Student: The target is the head-tail adaptor from Roseibium alexandrii, or possibly one domain of it: MLDVSLAVGALAKTVVLKTRDAGEYDQNGNWIAGAETSQNIQATVQPMRGRQLEDLPEGIRTEAKWLIWSRWDLAVDDHIETGGETYRVMYVWPREEGGFTRGVLGLTS

The starting design is a 90-residue minibinder: SNLSKEAKIFLAAFEAHAYKTYDEFLEDTGDPEEALKDTVDEMYDLAEFFSEFDELLKILNVESEEEREEYADELYEIVEEVREEIEANQ

Predicted starting complex, target first:
Amino acid sequence: MLDVSLAVGALAKTVVLKTRDAGEYDQNGNWIAGAETSQNIQATVQPMRGRQLEDLPEGIRTEAKWLIWSRWDLAVDDHIETGGETYRVMYVWPREEGGFTRGVLGLTS
Amino acid sequence: SNLSKEAKIFLAAFEAHAYKTYDEFLEDTGDPEEALKDTVDEMYDLAEFFSEFDELLKILNVESEEEREEYADELYEIVEEVREEIEANQ
């Protein structure tokens, strides 16, 4: 029998969240990219379905591959590594308060 | 109509979880109104997740589009019913 807490835990998997610190300019005006941080987070990932695609802004609809849920805060342009591939967070649904982040992953620009 | 036995049992567990969640937030905050708001927010997030995650729907034998819609409606209705009951008892 599947209870709610077990469902959340059993259906989540470990993915790698990659974020980048703010960059800076050096003395010569060259851009120095910030350090990339990798950390394991729990998330649920599944292929986007047609109905879910209809809710997306038109400009990202063709690039969207995965729907992601996580209790971890995700931001657009963060990267998620799962299944031997790295994806970019293309969209995050607006929320006033924390809980689950619901977002969209894609491979392209 | 016509959700599976597995789905009906999970919906009952979802309702029980809502009350447990309220008790935990109340213990943490000491404020019944804040605890209720936090509970409702959490349970709506869970309802959205549980209504859309295909692997769970397969485990619960929620297969047709009609069943998915009924199941999702029940999750959201449970959150509203729990909110109303807790409000009535505050």

How does it sit?

Tutor: Binder helices 1 and 2 cover a target helix carrying V4, A7, V8 and L11. Binder F49 and the loop residue F53 reach the neighboring strands around target T44, Q46 and W69, while acidic binder residues pair with target R49, R51, R71, R95 and R102. All structures and binding effects here are computed and would need experiments to confirm them.

Student: What do the binder mutations I9E, E48R and E55L predict for target engagement?

Tutor: Probably stronger engagement, so this becomes the parent sequence. E9 gives up contact with target M1. R48 loses the salt bridge to target R102 but lies against it and W69, despite the like charge. L55 still meets target L11, plausibly a better partner for leucine than for glutamate. Binder F49 also gains target V8 and L11. No single mutation can take the credit.

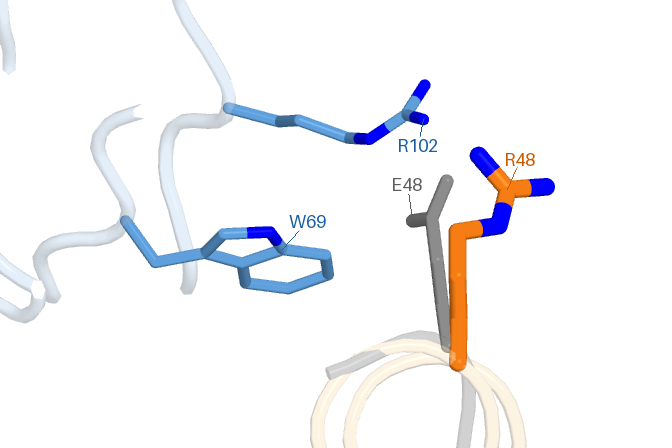
E48R beside target W69 and R102, with the old side chain gray, the new one orange and target residues blue. Here and below, any dashes link polar atoms that lie close in one sampled model; the text follows the consensus of the predictions, so the two can differ.

Student: If you tried F10L and L55S, what would you anticipate for binding?

Tutor: A predicted decline. In helix 1, F10 spans target L2, V4 and A7, whereas L10 reaches only L2. In helix 3, S55 hardly meets target L11, which binder F53 also loses. Both smaller side chains seem to leave hydrophobic surface uncovered.

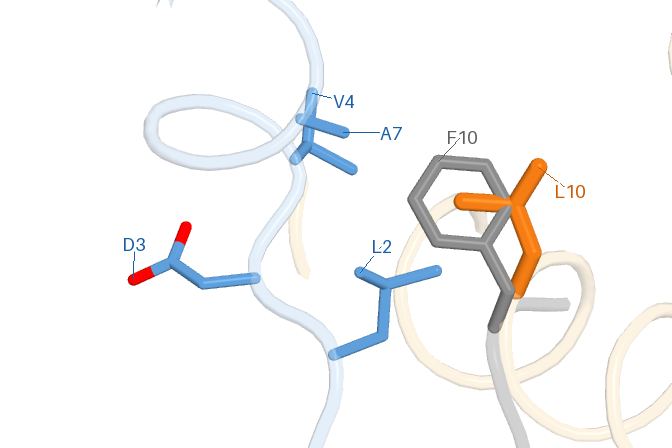
F10L with target L2, D3, V4 and A7.

Student: Is the D41E, F53W, L60I variant expected to retain less affinity than the parent sequence?

Tutor: Yes, far less, and no reliable pose emerges. In the parent, D41 touches target E97 and L60 only grazes L2, while F53 nestles among L11, T44, V45, Q46, L67 and W69. Tryptophan may be too bulky there, though the other mutations could contribute.

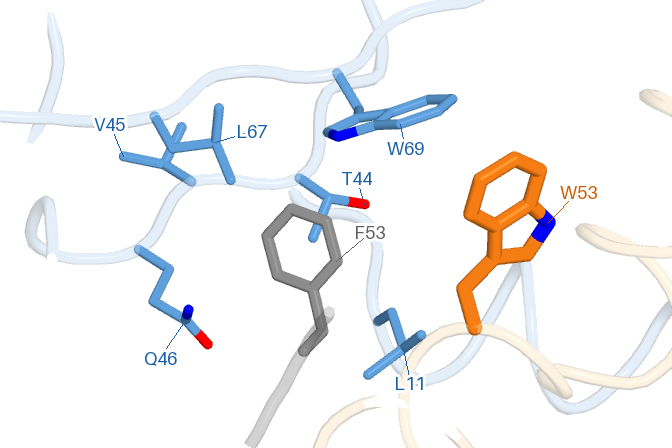
F53W laid onto the parent's pose, with target L11, T44, V45, Q46, L67 and W69.

Student: Gain, loss or no change from Y44R and F49I?

Tutor: A large predicted loss. Binder position 44 has little target contact either way. F49, in helix 2, links target V8 and L11 to T44 and W69, but I49 meets E97 and F100 instead. A short, branched side chain probably cannot bridge helix and strands as the ring does. New salt bridges appear elsewhere, while the one to target R71 goes.

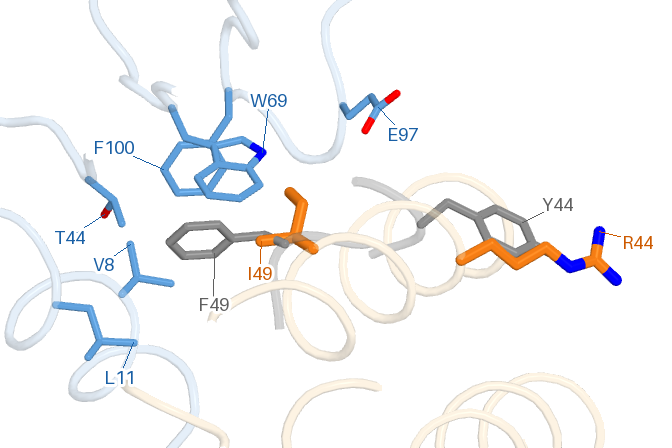
F49I and Y44R with target V8, L11, T44, W69, E97 and F100.

Student: Do F53L and E65Q reduce the predicted affinity?

Tutor: Yes, they reduce it. L53 keeps target L11, T44 and W69 but lets go of V45, Q46 and L67, and binder F49 slips off the target helix. Position 65, in helix 4, only brushes target R51 before and after, so leucine's poorer fit is the likelier cause.

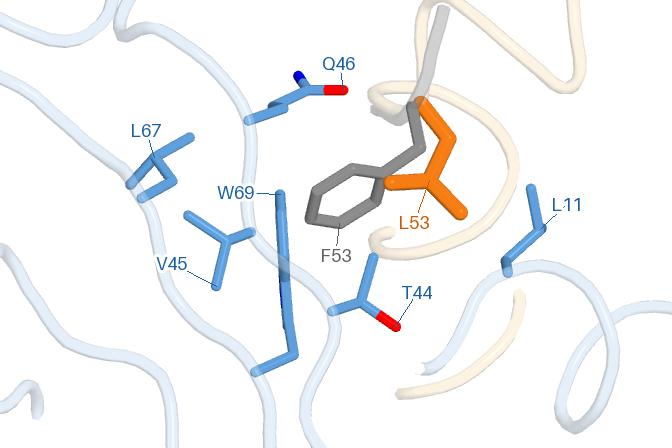
F53L with target L11, T44, V45, Q46, L67 and W69.

Student: Would the binder be expected to bind better or worse after D41N and E52T?

Tutor: Much worse, apparently, with no trustworthy placement on the target. D41 merely rests against target E97. E52, at the end of helix 2, makes a salt bridge with R102, a hydrogen bond to W69 and a backbone hydrogen bond to Q46. Threonine is short and uncharged, so I suspect it cannot sustain that network.

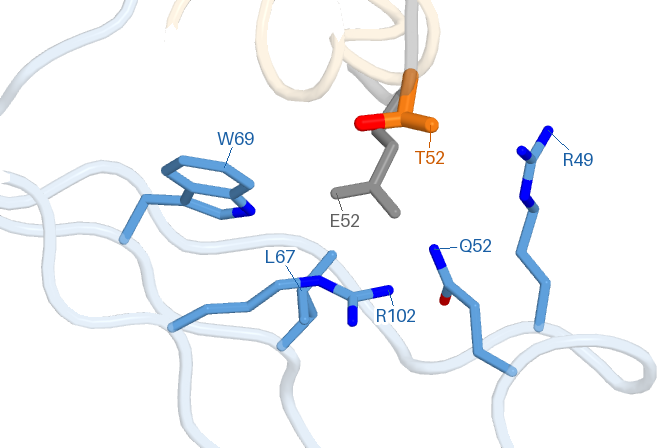
E52T laid onto the parent's pose, with target R49, Q52, L67, W69 and R102.

Student: Predict the consequence of K5E, D41G and D45S for engagement.

Tutor: Probably no real change, and the parent sequence stays. Position 5 has no lasting target contact, and G41 only skims target E96 and E97. S45 keeps the hydrogen bond that D45 makes to the backbone of target F100, which suggests that this bond needs no negative charge.

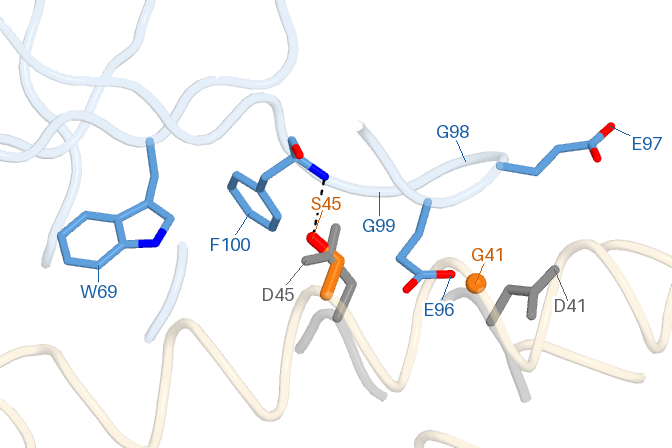
D45S and D41G with target W69, E96, E97, G98, G99 and F100.

Student: What would you anticipate from D45N with F50Y?

Tutor: A steep decline in predicted binding, and the pose shifts. N45 loses the bond to target F100. F50, in helix 2, covers target V4, A7 and V8, but Y50 moves to M1 and L2, hydrogen bonding to the L2 backbone. Its hydroxyl may be unwelcome on the hydrophobic patch. Binder H17 also leaves target V4.

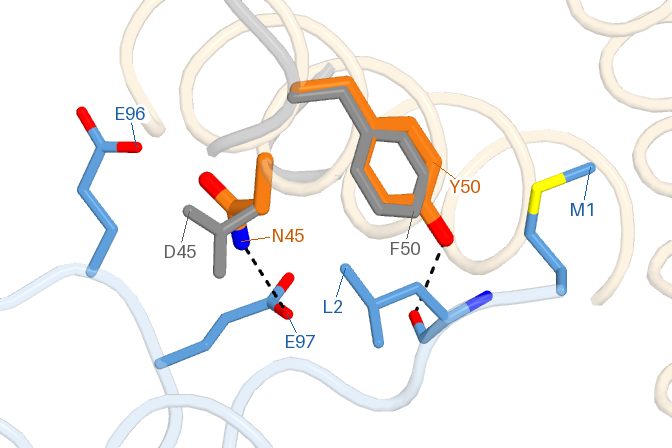
D45N and F50Y with target M1, L2, E96 and E97, the old binder laid onto the new pose.

Student: Does the F14R, F49M variant retain less predicted affinity?

Tutor: Yes, much less, and its position on the target is uncertain. Arginine puts a charge where F14 meets target V4, and methionine removes the ring lying across V8, L11, T44 and W69. Either could hurt, though both replacements of F49 so far accompany large predicted losses.

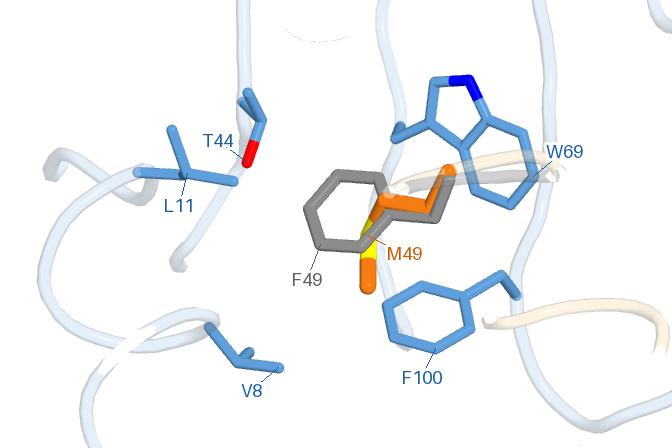
F49M laid onto the parent's pose, with target V8, L11, T44, W69 and F100.

Student: Gain, loss or no change from F14M and F53M?

Tutor: A predicted gain, and both enter the parent sequence. M14 has only a light touch on target V4. M53 keeps L11, T44 and Q46 but gives up V45, L67 and W69. These sparser contacts don't explain the gain. Perhaps flexible, unbranched methionine settles into the site more easily than leucine, but either mutation could be responsible.

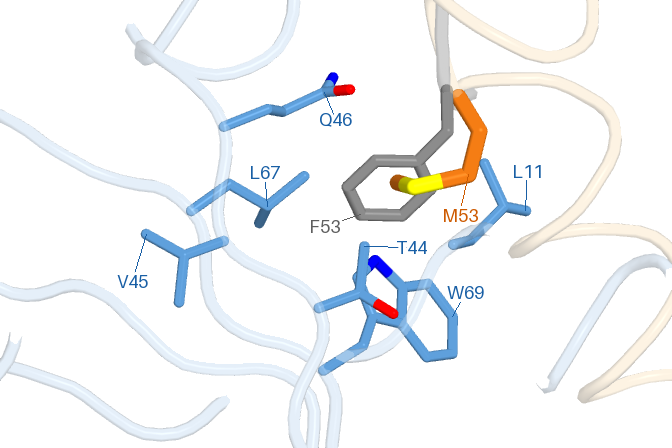
F53M with target L11, T44, V45, Q46, L67 and W69.

Student: Do M14F, E42Q and M53N reduce affinity in the predictions?

Tutor: Yes, sharply. F14 regains target V4, but Q42 trades the salt bridge with R71 for contacts with E97 and R102, and N53 keeps only L11. Binder L46 also loses target F100. A short polar amide probably suits the partly hydrophobic site at 53 poorly, and the lost charge pair may add to the cost.

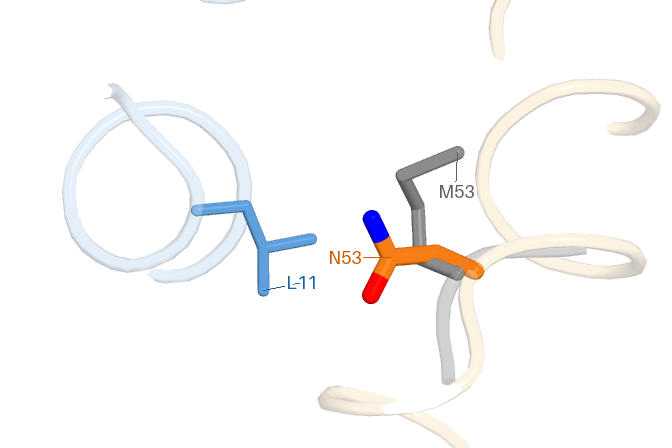
M53N with target L11, the old binder laid onto the new pose.

Student: Better or worse after M14F, R48Q and M53L?

Tutor: Far worse, by prediction. F14 again meets target V4, Q48 keeps R102 but loses W69, and L53 exchanges T44 and Q46 for W69. As in the earlier round with leucine at 53, binder F49 loses target V8 and L11, hinting that leucine disturbs the neighboring packing.

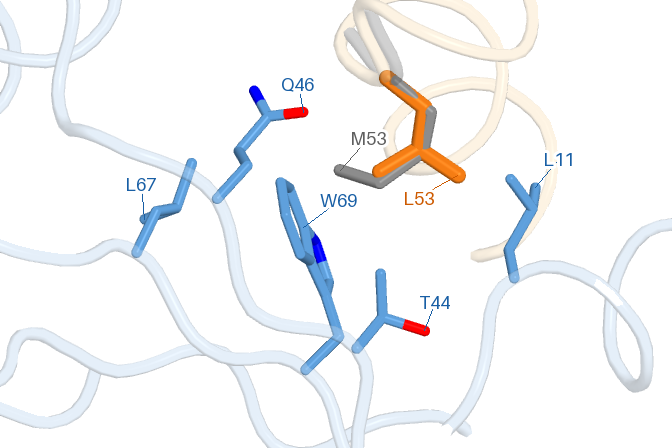
M53L with target L11, T44, Q46, L67 and W69.

Student: What do D41N and L57A predict for engagement?

Tutor: Probably stronger engagement, and both join the parent sequence. D41 has no stable contact by now, and N41 just grazes target E96 and E97, so removing its charge may ease repulsion. Position 57, in helix 3, makes no steady contact either way, while binder L46 gains target V4. Since D41N is tolerated here, E52T looks more suspect for that earlier predicted loss.

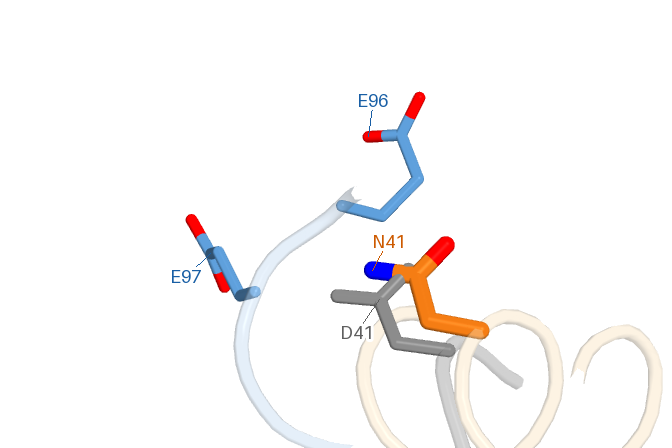
D41N with target E96 and E97.

Student: If you tried F10Y and M53I, what would you anticipate?

Tutor: A large predicted decline, without a dependable pose. Tyrosine adds a hydroxyl where F10 meets target L2 and A7. Isoleucine branches next to the backbone and may not follow methionine's path among L11, T44 and Q46. This round cannot separate the two effects.

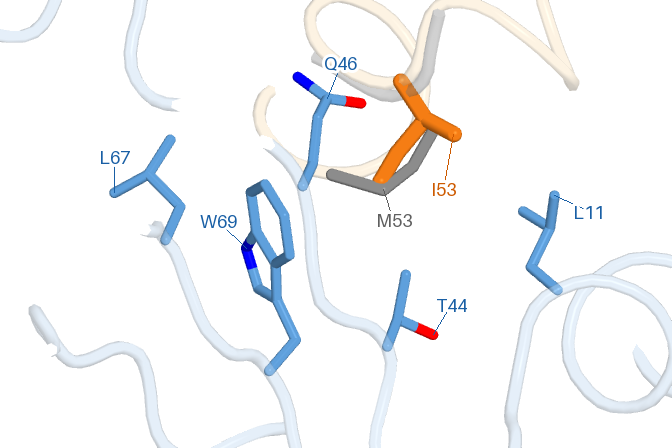
M53I with target L11, T44, Q46, L67 and W69.

Student: Would a D45G, F50W, E52T variant be expected to retain less affinity?

Tutor: Yes, far less, and no convincing complex forms. Glycine removes the side chain that bonds to target F100 and may loosen helix 2. Tryptophan could crowd V4, A7, V8 and L11, where F50 fits. Threonine again removes the carboxylate that serves W69 and R102.

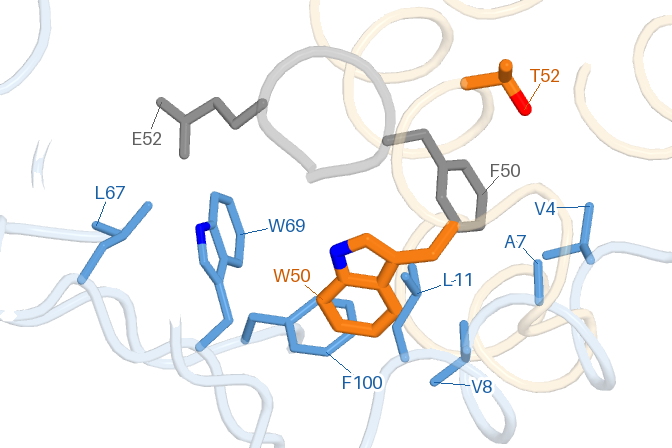
F50W and E52T laid onto the parent's pose, with target V4, A7, V8, L11, L67, W69 and F100.

Student: Gain, loss or no change from H17L and L55E?

Tutor: A large predicted loss. L17 still meets target V4 and E55 still meets L11, so the contacts explain little. Binder L46 loses target V4, while binder E65 gains a salt bridge with R51. A charge beside L11 may be costly, consistent with the earlier rounds at 55, but H17L could matter too.

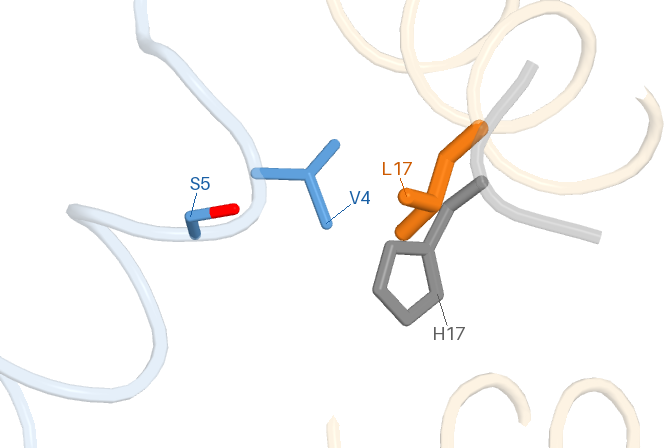
H17L with target V4 and S5.

Student: Do F10V, F50R and E52K reduce the predicted affinity?

Tutor: Yes, greatly, leaving no credible pose. Valine shrinks the cover over target L2 and A7, arginine brings a charge to the patch around V4 and V8, and lysine turns attraction to R102 into likely repulsion. Any of these could be enough.

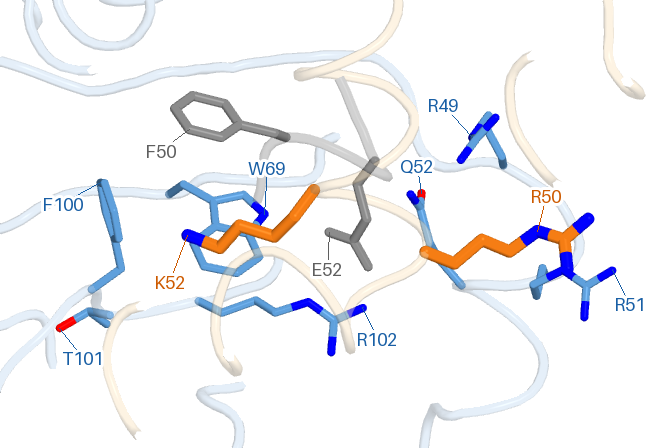
E52K and F50R laid onto the parent's pose, with target R49, R51, Q52, W69, F100, T101 and R102.

Student: Which design comes out best overall?

Tutor: The one carrying I9E, F14M, D41N, E48R, F53M, E55L and L57A. It has a confidently modelled interface and is predicted to bind far better than the start: SNLSKEAKEFLAAMEAHAYKTYDEFLEDTGDPEEALKDTVNEMYDLARFFSEMDLLAKILNVESEEEREEYADELYEIVEEVREEIEANQ

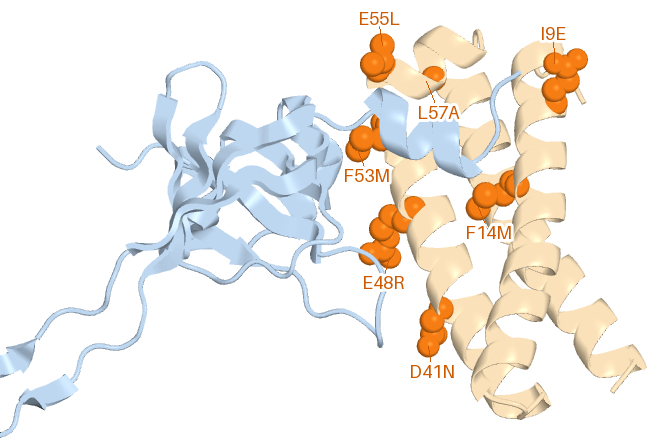
The final complex, with the target pale blue, the binder pale orange and side chains that differ from the start as orange spheres.

Student: So what does this target want from a binder?

Tutor: The predictions favor hydrophobic cover for the target's L2, V4, A7, V8 and L11, supplied by binder F10, L46, F49, F50 and L55, with H17 beside V4. F49 and M53 join that patch to the target strands. Methionine or phenylalanine looks most suitable at 53.

Around this core, they favor binder E52 against target W69 and R102, with R48 alongside, and salt bridges from E42 to R71 and D54 to R49. Position 45 seems to need a hydrogen bond to the F100 backbone, from aspartate or serine, and a neutral residue suits position 41 near target E96 and E97.

They disfavor replacing the phenylalanines at 10, 49 and 50, putting branched, polar or larger residues at 53 or polar ones at 55, and removing the acid at 52. Because the mutations all come in groups, each preference remains an inference.